# Editing a minibinder against a Sel1 repeat protein

The target is a Sel1 repeat family protein from Nitrospinaceae, possibly a single domain of it: MKETPTFEKAIEEAQSESPDIVKMLILLNQSVAEGDPRAAYTLGSWYLQGQNVDKDVEKAIPLLNQAAEDGVLEALFDLAVCYEQGVGMDQNPRLAFEHYLRAALGGDPEAVHEVGRCYFYGVGVPEDKALAEIWLEHTEGDDMEEGPGDGKEG

The starting design is a 63-residue minibinder: MTEEEREEAKRRFGRLYEEAKKLGIPGLTPEMIDIFEEFEESPIFEPLLVAYLERIIKEAKKK

In silico complex, binder last:
Amino acid sequence: MKETPTFEKAIEEAQSESPDIVKMLILLNQSVAEGDPRAAYTLGSWYLQGQNVDKDVEKAIPLLNQAAEDGVLEALFDLAVCYEQGVGMDQNPRLAFEHYLRAALGGDPEAVHEVGRCYFYGVGVPEDKALAEIWLEHTEGDDMEEGPGDGKEG
Amino acid sequence: MTEEEREEAKRRFGRLYEEAKKLGIPGLTPEMIDIFEEFEESPIFEPLLVAYLERIIKEAKKK
Repeated sequence: MKETPTFEKAIEEAQSESPDIVKMLILLNQSVAEGDPRAAYTLGSWYLQGQNVDKDVEKAIPLLNQAAEDGVLEALFDLAVCYEQGVGMDQNPRLAFEHYLRAALGGDPEAVHEVGRCYFYGVGVPEDKALAEIWLEHTEGDDMEEGPGDGKEG
Repeated sequence: MTEEEREEAKRRFGRLYEEAKKLGIPGLTPEMIDIFEEFEESPIFEPLLVAYLERIIKEAKKK
């Protein structure tokens, strides 16, 4: 993962007492151009949720894809949610499952839980509660009968 | 989990994975194979993946 001073300057501004949003955006866009995947994810997440910028899913998706291609697990997870819900793209449960699987294999424990949920409810894969149990046992504490809460919070 | 337990799980995963590919299990699609091979040195829980493969191989052999 490439660490550049530009991204760190953007984060320093964001954590200041009176953050300058325009300055933060300039620094983040510069950092994206420098190839820092942390900047692509940060800016993509901001556009996806309307944090510090007006929500703009069309701008969010390319940034999240860029971050995901560079191995940012959070971007893989966020894209999985987008595919599952049809945010910025047509709904695609299979691609949602595949992105959750990639994030899980990369080590994201929340994504392990989501793979289990996919098998529990048949999201992108045929429903298989025995397979779901295997994945969900490794995430601790979930009640399979009521379903995980992750898919309902939005 | 000890380092030895993790290495044993890796070896078992490798054997099961090759068996699953040979069987042509419908639940292990070409896309999933590509994903698994992308993460050859995955930090994910090898016992989980072993249990997963054992299950899908077992189900495939019932037919």

The target site combines a helical stretch around F97, L101 and L105, the loop at G107, and a nonpolar patch including Y119, L131, I134 and W135. Charged E98 and R102 lie alongside. Initially, the binder's helix 2 covers the first stretch, helix 3 covers the patch, and the connecting loop passes target L105. Below, residues numbered up to 63 are the binder's and higher numbers are the target's.

Every structure and binding outcome here is computed, not measured. Each design is compared with the working design, the best so far.

## Design 1: S42K, A51K, Y52F

Q: What follows from S42K in the connecting loop, with A51K and Y52F in helix 3?

A: Predicted affinity increases, and this becomes the working design. F52 loses the tyrosine's hydrogen bond to target Y119 but still lies against Y119, L131 and W135. K51 rests on I134, which alanine only grazed, while K42 gives up serine's hydrogen bond to the L105 backbone. Better nonpolar coverage may outweigh the lost bonds, though no edit is tested alone.

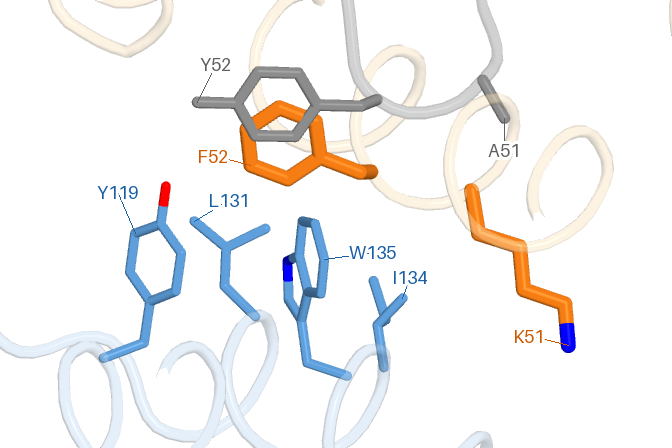
Y52F and A51K near target Y119, L131, I134 and W135, with old side chains gray, new ones orange and target residues blue. In every panel, a dashed line is a polar contact in that particular model; some don't hold up in repeat predictions, and the text doesn't count them.

## Design 2: E31Y, E38L, F52N

Q: How do E31Y and E38L in helix 2 combine with F52N?

A: They are predicted to destabilize the complex greatly, and no reliable binding arrangement emerges. The glutamates had formed salt bridges, E31 with target R94 and E38 with R102. Small, polar asparagine also seems a poor substitute for the ring against Y119, L131 and W135. Any of these losses could matter.

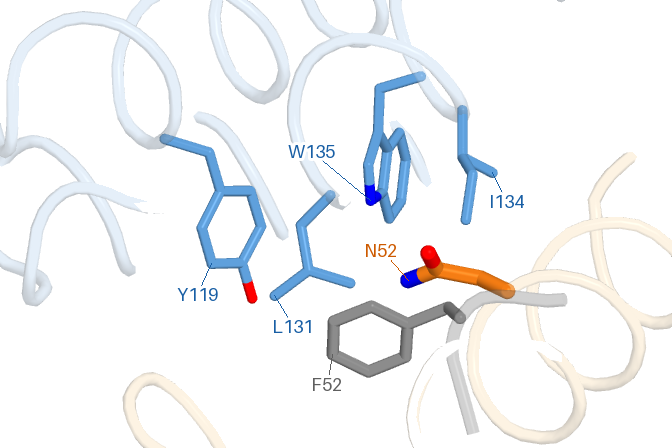
F52N beside target Y119, L131, I134 and W135.

## Design 3: G24K, G27Q

Q: What happens when G24K and G27Q replace two glycines in the loop before helix 2?

A: Predicted affinity rises, and both edits join the working design. Q27 brushes target Y119 and L131, K24 stays off the target, and F45 loses contact with H138. These contacts explain little. Replacing flexible glycines may steady the loop.

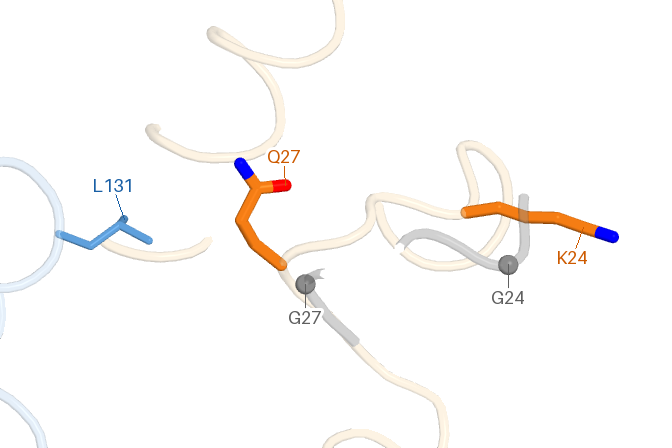
G27Q and G24K with target L131.

## Design 4: F39E, I44D, E59R

Q: What do F39E in helix 2, I44D in the connecting loop and E59R in helix 3 do?

A: Predicted affinity falls sharply, and the binder cannot be placed with confidence. F39 had covered target R102, L105 and G106, and I44 had met G107, while E59 had no lasting contact. Carboxylates are costly to strip of water and probably suit this largely nonpolar surface poorly.

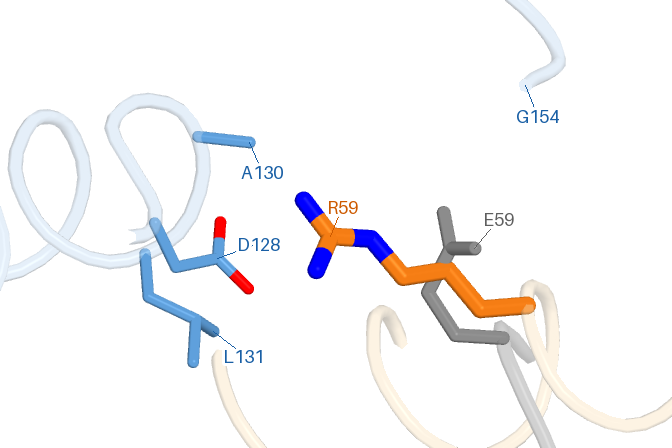
E59R near target D128, A130 and L131, with the variant overlaid on the earlier pose.

## Design 5: P26E, K58E

Q: How does the binder respond to two new glutamates, P26E in a loop and K58E in helix 3?

A: Predicted affinity is essentially unchanged, so the working design stays. Neither position holds a steady contact with the target before or after, which may explain why the added charge is tolerated.

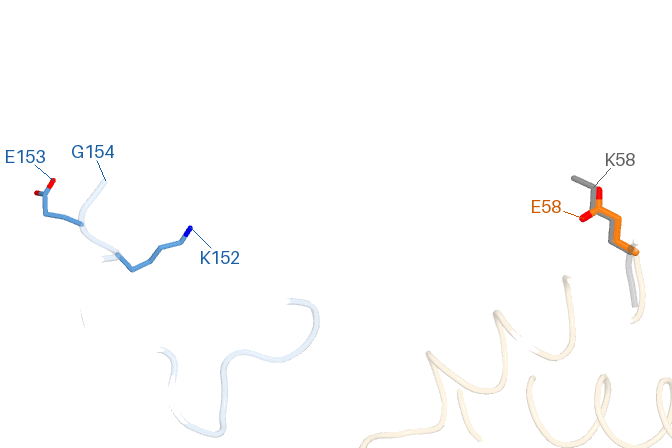
K58E with target K152, E153 and G154.

## Design 6: I35E, L48R, K62R

Q: What is the effect of I35E in helix 2, with L48R and K62R in helix 3?

A: The set is predicted to destabilize the complex severely, leaving the binder's position uncertain. I35 had nestled against target E98, L101 and R102, and L48 against I134 and W135. Putting charges in both places is a likelier cause than the conservative edit at 62, away from the interface.

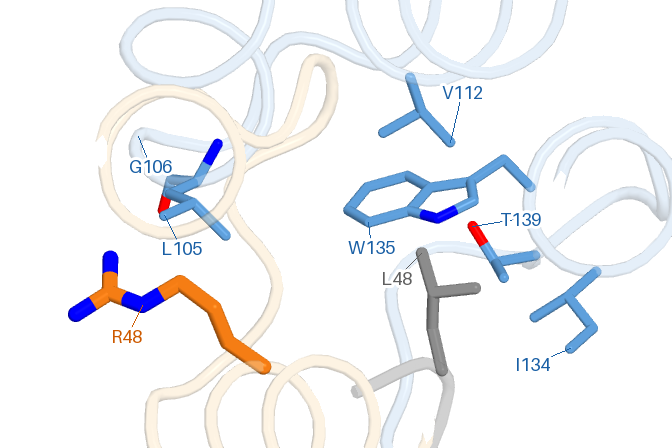
L48R near target V112, I134 and W135, with the variant overlaid on the earlier pose.

## Design 7: F36L, F39I, P43L

Q: What comes of F36L and F39I in helix 2, plus P43L in the next loop?

A: Predicted affinity decreases greatly, with no dependable model of the complex. F36 had covered target L101 and L105, and F39 had spanned R102, L105 and G106. The replacements are hydrophobic but smaller, suggesting that shape matters. P43 had no steady contact, though losing proline could loosen the loop.

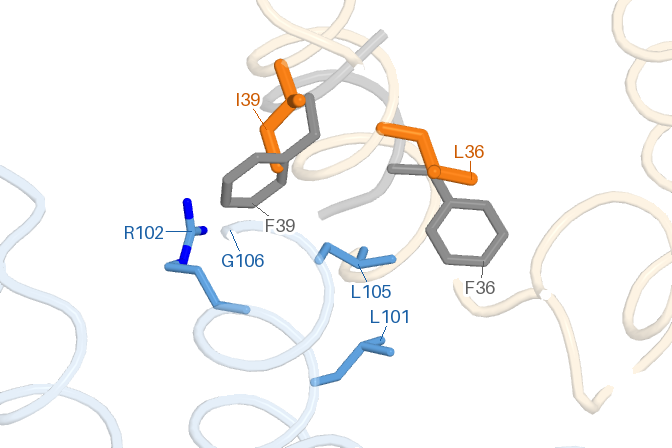
F39I and F36L beside target L101, R102, L105 and G106.

## Design 8: E38W, L48Y

Q: How do two new aromatic residues, E38W in helix 2 and L48Y in helix 3, fare?

A: Predicted affinity decreases. W38 trades the salt bridge with target R102 for contact with L76. Y48 keeps I134 and W135, reaches V112 and H138, and hydrogen-bonds to the A104 backbone, while F36 leaves L101. The new contacts may not repay the lost salt bridge, or the tyrosine may crowd its site.

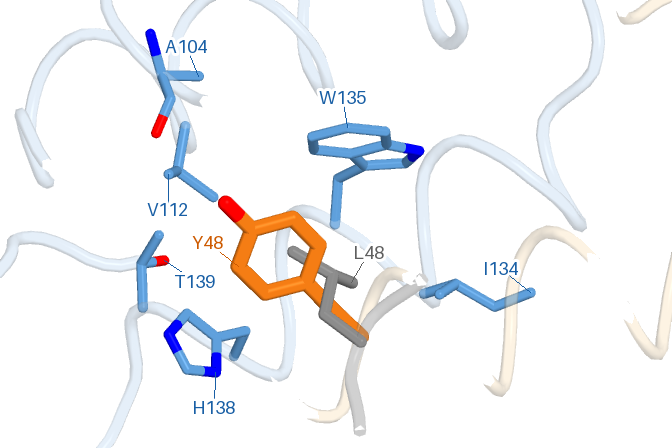
L48Y among target A104, V112, I134, W135 and H138.

## Design 9: I35M, L48Y

Q: What happens when L48Y is paired with I35M in helix 2?

A: This pair is predicted to destabilize the complex. M35 meets the same target residues as isoleucine, E98, L101 and R102. Y48 again extends to V112 and H138, but the binder shifts and F36 leaves L101. As the edit shared with design 8, L48Y is suspect, perhaps for its bulk.

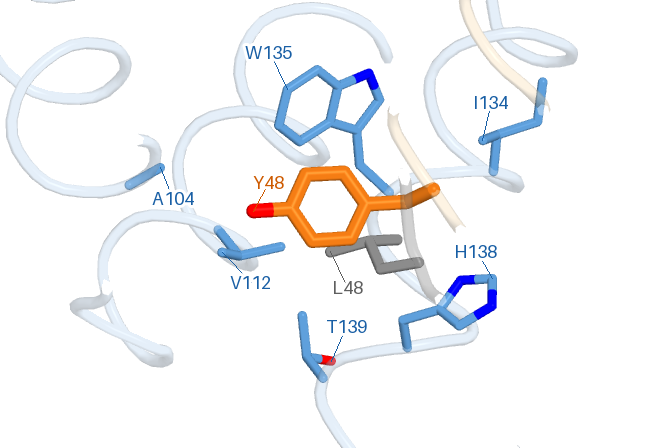
L48Y with target V112, I134, W135 and H138.

## Design 10: F39N, L48W, K58H

Q: What results from F39N in helix 2, with L48W and K58H in helix 3?

A: Predicted affinity drops. N39 keeps only target L105, giving up R102 and G106. W48 gains V112 and H138 but loses I134, F36 again leaves L101, and position 58 remains out of contact. Too little side chain at 39 and too much at 48 could both contribute.

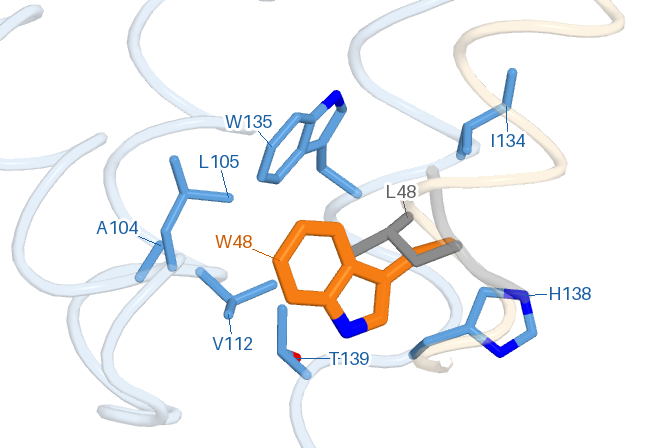
L48W among target V112, I134, W135 and H138.

## Design 11: M32D, I35L, F45D

Q: How do M32D and I35L in helix 2 combine with F45D in the connecting loop?

A: A large decrease in affinity is predicted, and no trustworthy placement is found. M32 had lain against target F97 and L101, and F45 against G107 and V112. Short, charged aspartates probably cannot replace that nonpolar coverage. Any effect of the subtler I35L on E98, L101 and R102 is obscured.

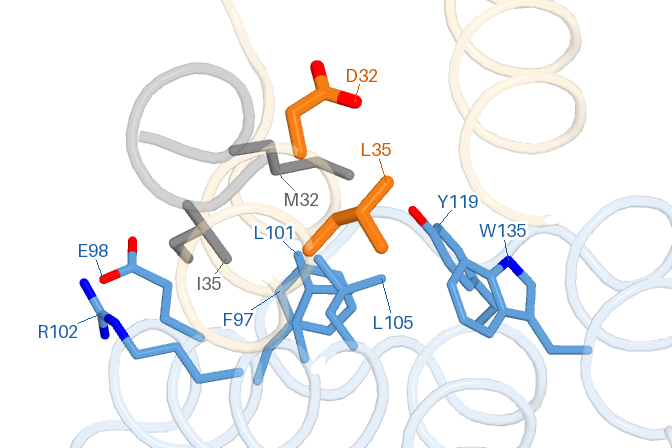
I35L and M32D near target F97, E98, L101 and R102, with the variant overlaid on the earlier pose.

## Design 12: R6N, I44F, R55F

Q: What do R6N in helix 1, I44F in the connecting loop and R55F in helix 3 change?

A: Predicted affinity holds about level, and the edits are not kept. F55 retains arginine's contacts with target L131 and I134 and adds A130. F44 loses touch with G107, and position 6 stays off the target. Position 55 appears not to need a charge, although opposing effects could cancel.

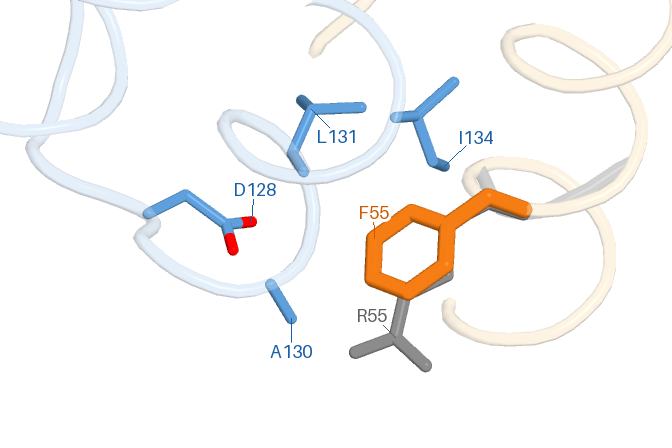
R55F beside target D128, A130, L131 and I134.

## Design 13: I35Y, F52Y, K62H

Q: What follows from I35Y in helix 2, with F52Y and K62H in helix 3?

A: They are predicted to destabilize the complex strongly. Y35 hydrogen-bonds to target E98 but abandons L101, Y52 regains its bond to Y119, and H62 makes no steady contact. Elsewhere, F45 regains H138, but F36 leaves L101, L48 leaves I134, and E59 nears the like-charged D128. The hydrogen bonds seem not to compensate for disturbed packing.

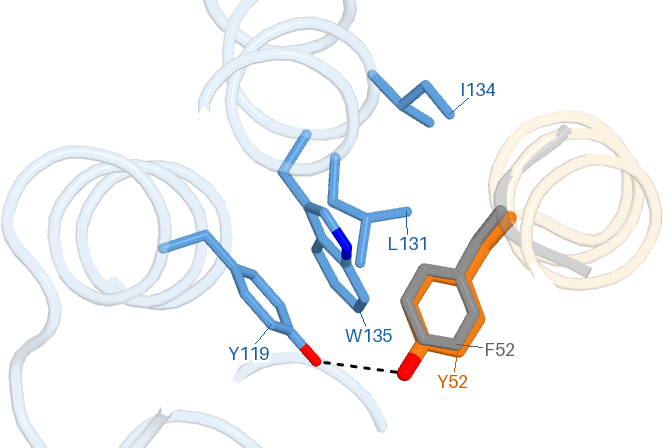
F52Y with target Y119, L131, I134 and W135.

## Design 14: E46V, F52L, K62L

Q: How does helix 3 respond to E46V, F52L and K62L?

A: Predicted affinity falls steeply, and the complex cannot be modelled reliably. Of these positions, only 52 had steady target contacts, with Y119, L131 and W135. Together with design 2, this suggests that the patch wants an aromatic ring, which even hydrophobic leucine may not replace.

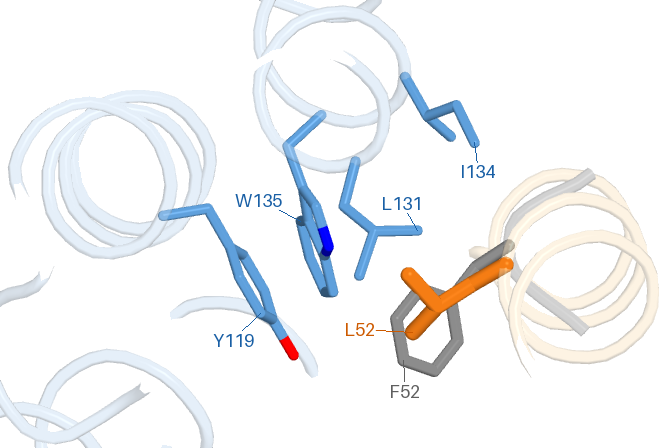
F52L beside target Y119, L131, I134 and W135.

## Design 15: F45Q, E59I

Q: What is the effect of F45Q in the connecting loop and E59I in helix 3?

A: Predicted affinity decreases markedly. Q45 exchanges the ring's contacts with target G107 and V112 for a backbone hydrogen bond with L105, and I59 only skims I134. The binder moves, bringing F13 to L105 and T29 to Y119 while M32 leaves F97. The ring at 45 may therefore help hold the binder in register.

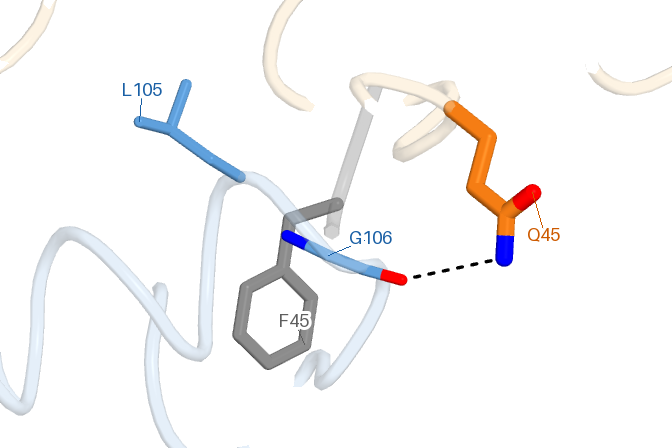
F45Q near target L105 and G106, with the old binder overlaid on the new pose.

## Design 16: R6K, E31S, F36M

Q: What happens with R6K in helix 1, and E31S and F36M in helix 2?

A: The combination is predicted to destabilize the complex. S31 replaces a like-charge encounter with target E98 by a hydrogen bond, but forfeits the R94 salt bridge. M36 only grazes L105, whereas phenylalanine covered both L101 and L105. K6 stays clear of the target, so the helix 2 losses are the likelier cause.

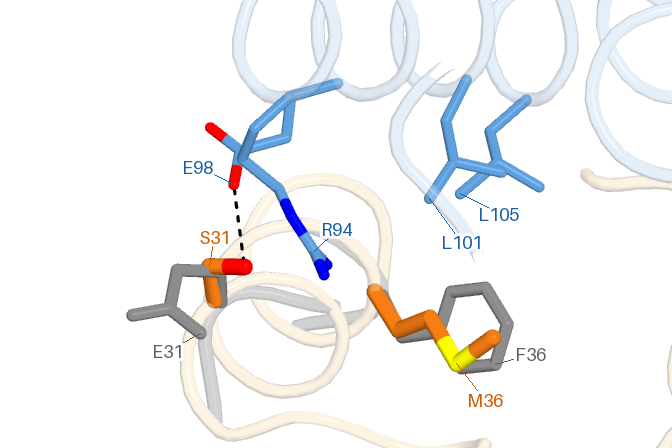
E31S and F36M with target R94, E98, L101 and L105.

## Design 17: P26E, I44K, E46L

Q: What results from the loop edits P26E and I44K, with E46L in helix 3?

A: Predicted affinity increases, and the working design takes all three edits. I44 met only target G107, whereas K44 lies along L105, G106 and G107 and forms a backbone-to-backbone hydrogen bond with L105. E38 settles against R102, F45 gains H138 and L48 gains V112, although F36 leaves L101. A better-seated loop is a plausible explanation, but E26 and L46, neither in steady contact, could help indirectly.

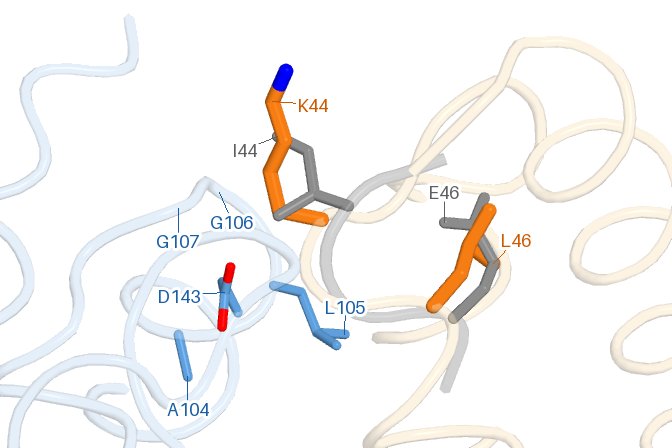
I44K and E46L near target A104, L105, G106 and G107.

## Design 18: T29S, M32I

Q: How do T29S, just before helix 2, and M32I within it fare?

A: They are predicted to destabilize the complex substantially. I32 keeps target F97 but misses L101, and position 29 remains out of contact. E31 and E38 no longer nestle against E98 and R102, although E26 reaches P126 and Q27 hydrogen-bonds with Y119. Branched isoleucine may lack the reach that lets methionine span F97 and L101.

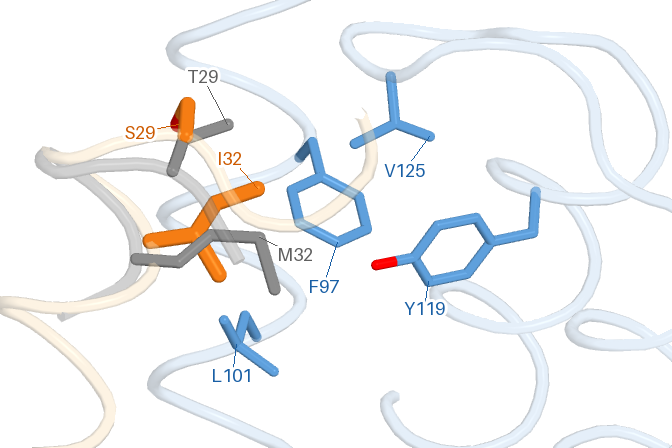
M32I and T29S with target F97, L101, Y119 and V125.

## Design 19: I33L, E59Q

Q: What do I33L in helix 2 and E59Q in helix 3 bring?

A: Predicted affinity decreases sharply. L33, like isoleucine, stays off the target, while Q59 newly touches L131. The binder shifts, and despite new contacts elsewhere, K44 loses its hydrogen bond and packing with L105. That may account for the drop, but the contacts do not reveal why such mild edits move the binder.

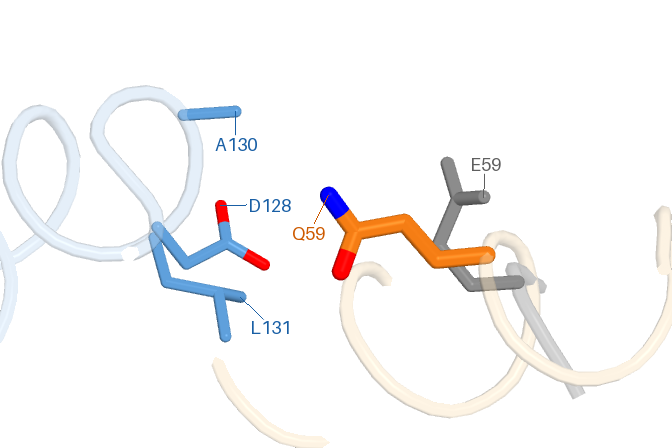
E59Q beside target D128, A130 and L131.

## The final design

Design 17 is the best overall, with a confidently modelled interface and much higher predicted affinity than the start. It carries G24K, P26E, G27Q, S42K, I44K, E46L, A51K and Y52F.

Its sequence is: MTEEEREEAKRRFGRLYEEAKKLKIEQLTPEMIDIFEEFEEKPKFLPLLVKFLERIIKEAKKK

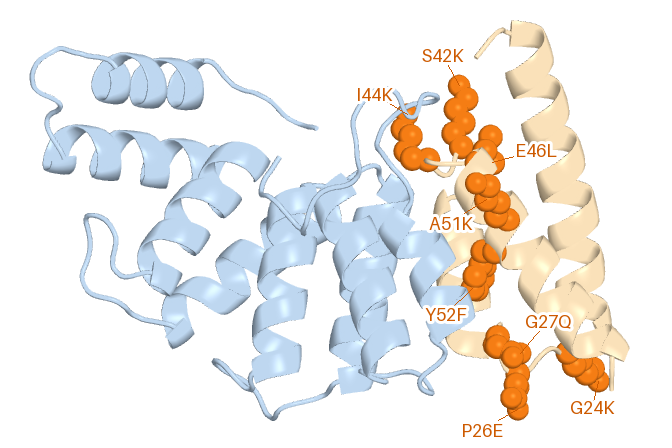
The whole final complex, with the target pale blue, the binder pale orange and side chains that differ from the start as orange spheres.

## What this target wants

Because the edits come in groups, preferences at single positions remain inferences. In helix 2, the predictions favor flexible methionine at 32 against target F97 and L101, compact isoleucine at 35 against L101, and phenylalanines at 36 and 39 around L105. Glutamate at 38 supplies a salt bridge to R102, and glutamate at 31 is also favored over its tested replacements.

In the connecting loop, they favor K44 lying along target L105 to G107 with a backbone hydrogen bond, and phenylalanine at 45 reaching V112 and H138. In helix 3, they favor leucine at 48 against I134 and W135, and an aromatic ring at 52, phenylalanine in the best design, against Y119, L131 and W135. L49, R55 and I56 complete this face.

The predictions argue against charges at 32, 35, 39, 45 and 48, large rings at 35 and 48, and smaller side chains in place of the interface phenylalanines. They also suggest keeping E59, since every design that replaces it fares far worse, for unclear reasons. Extra hydrogen bonds or contacts do not ensure higher predicted affinity when the surrounding fit is disturbed.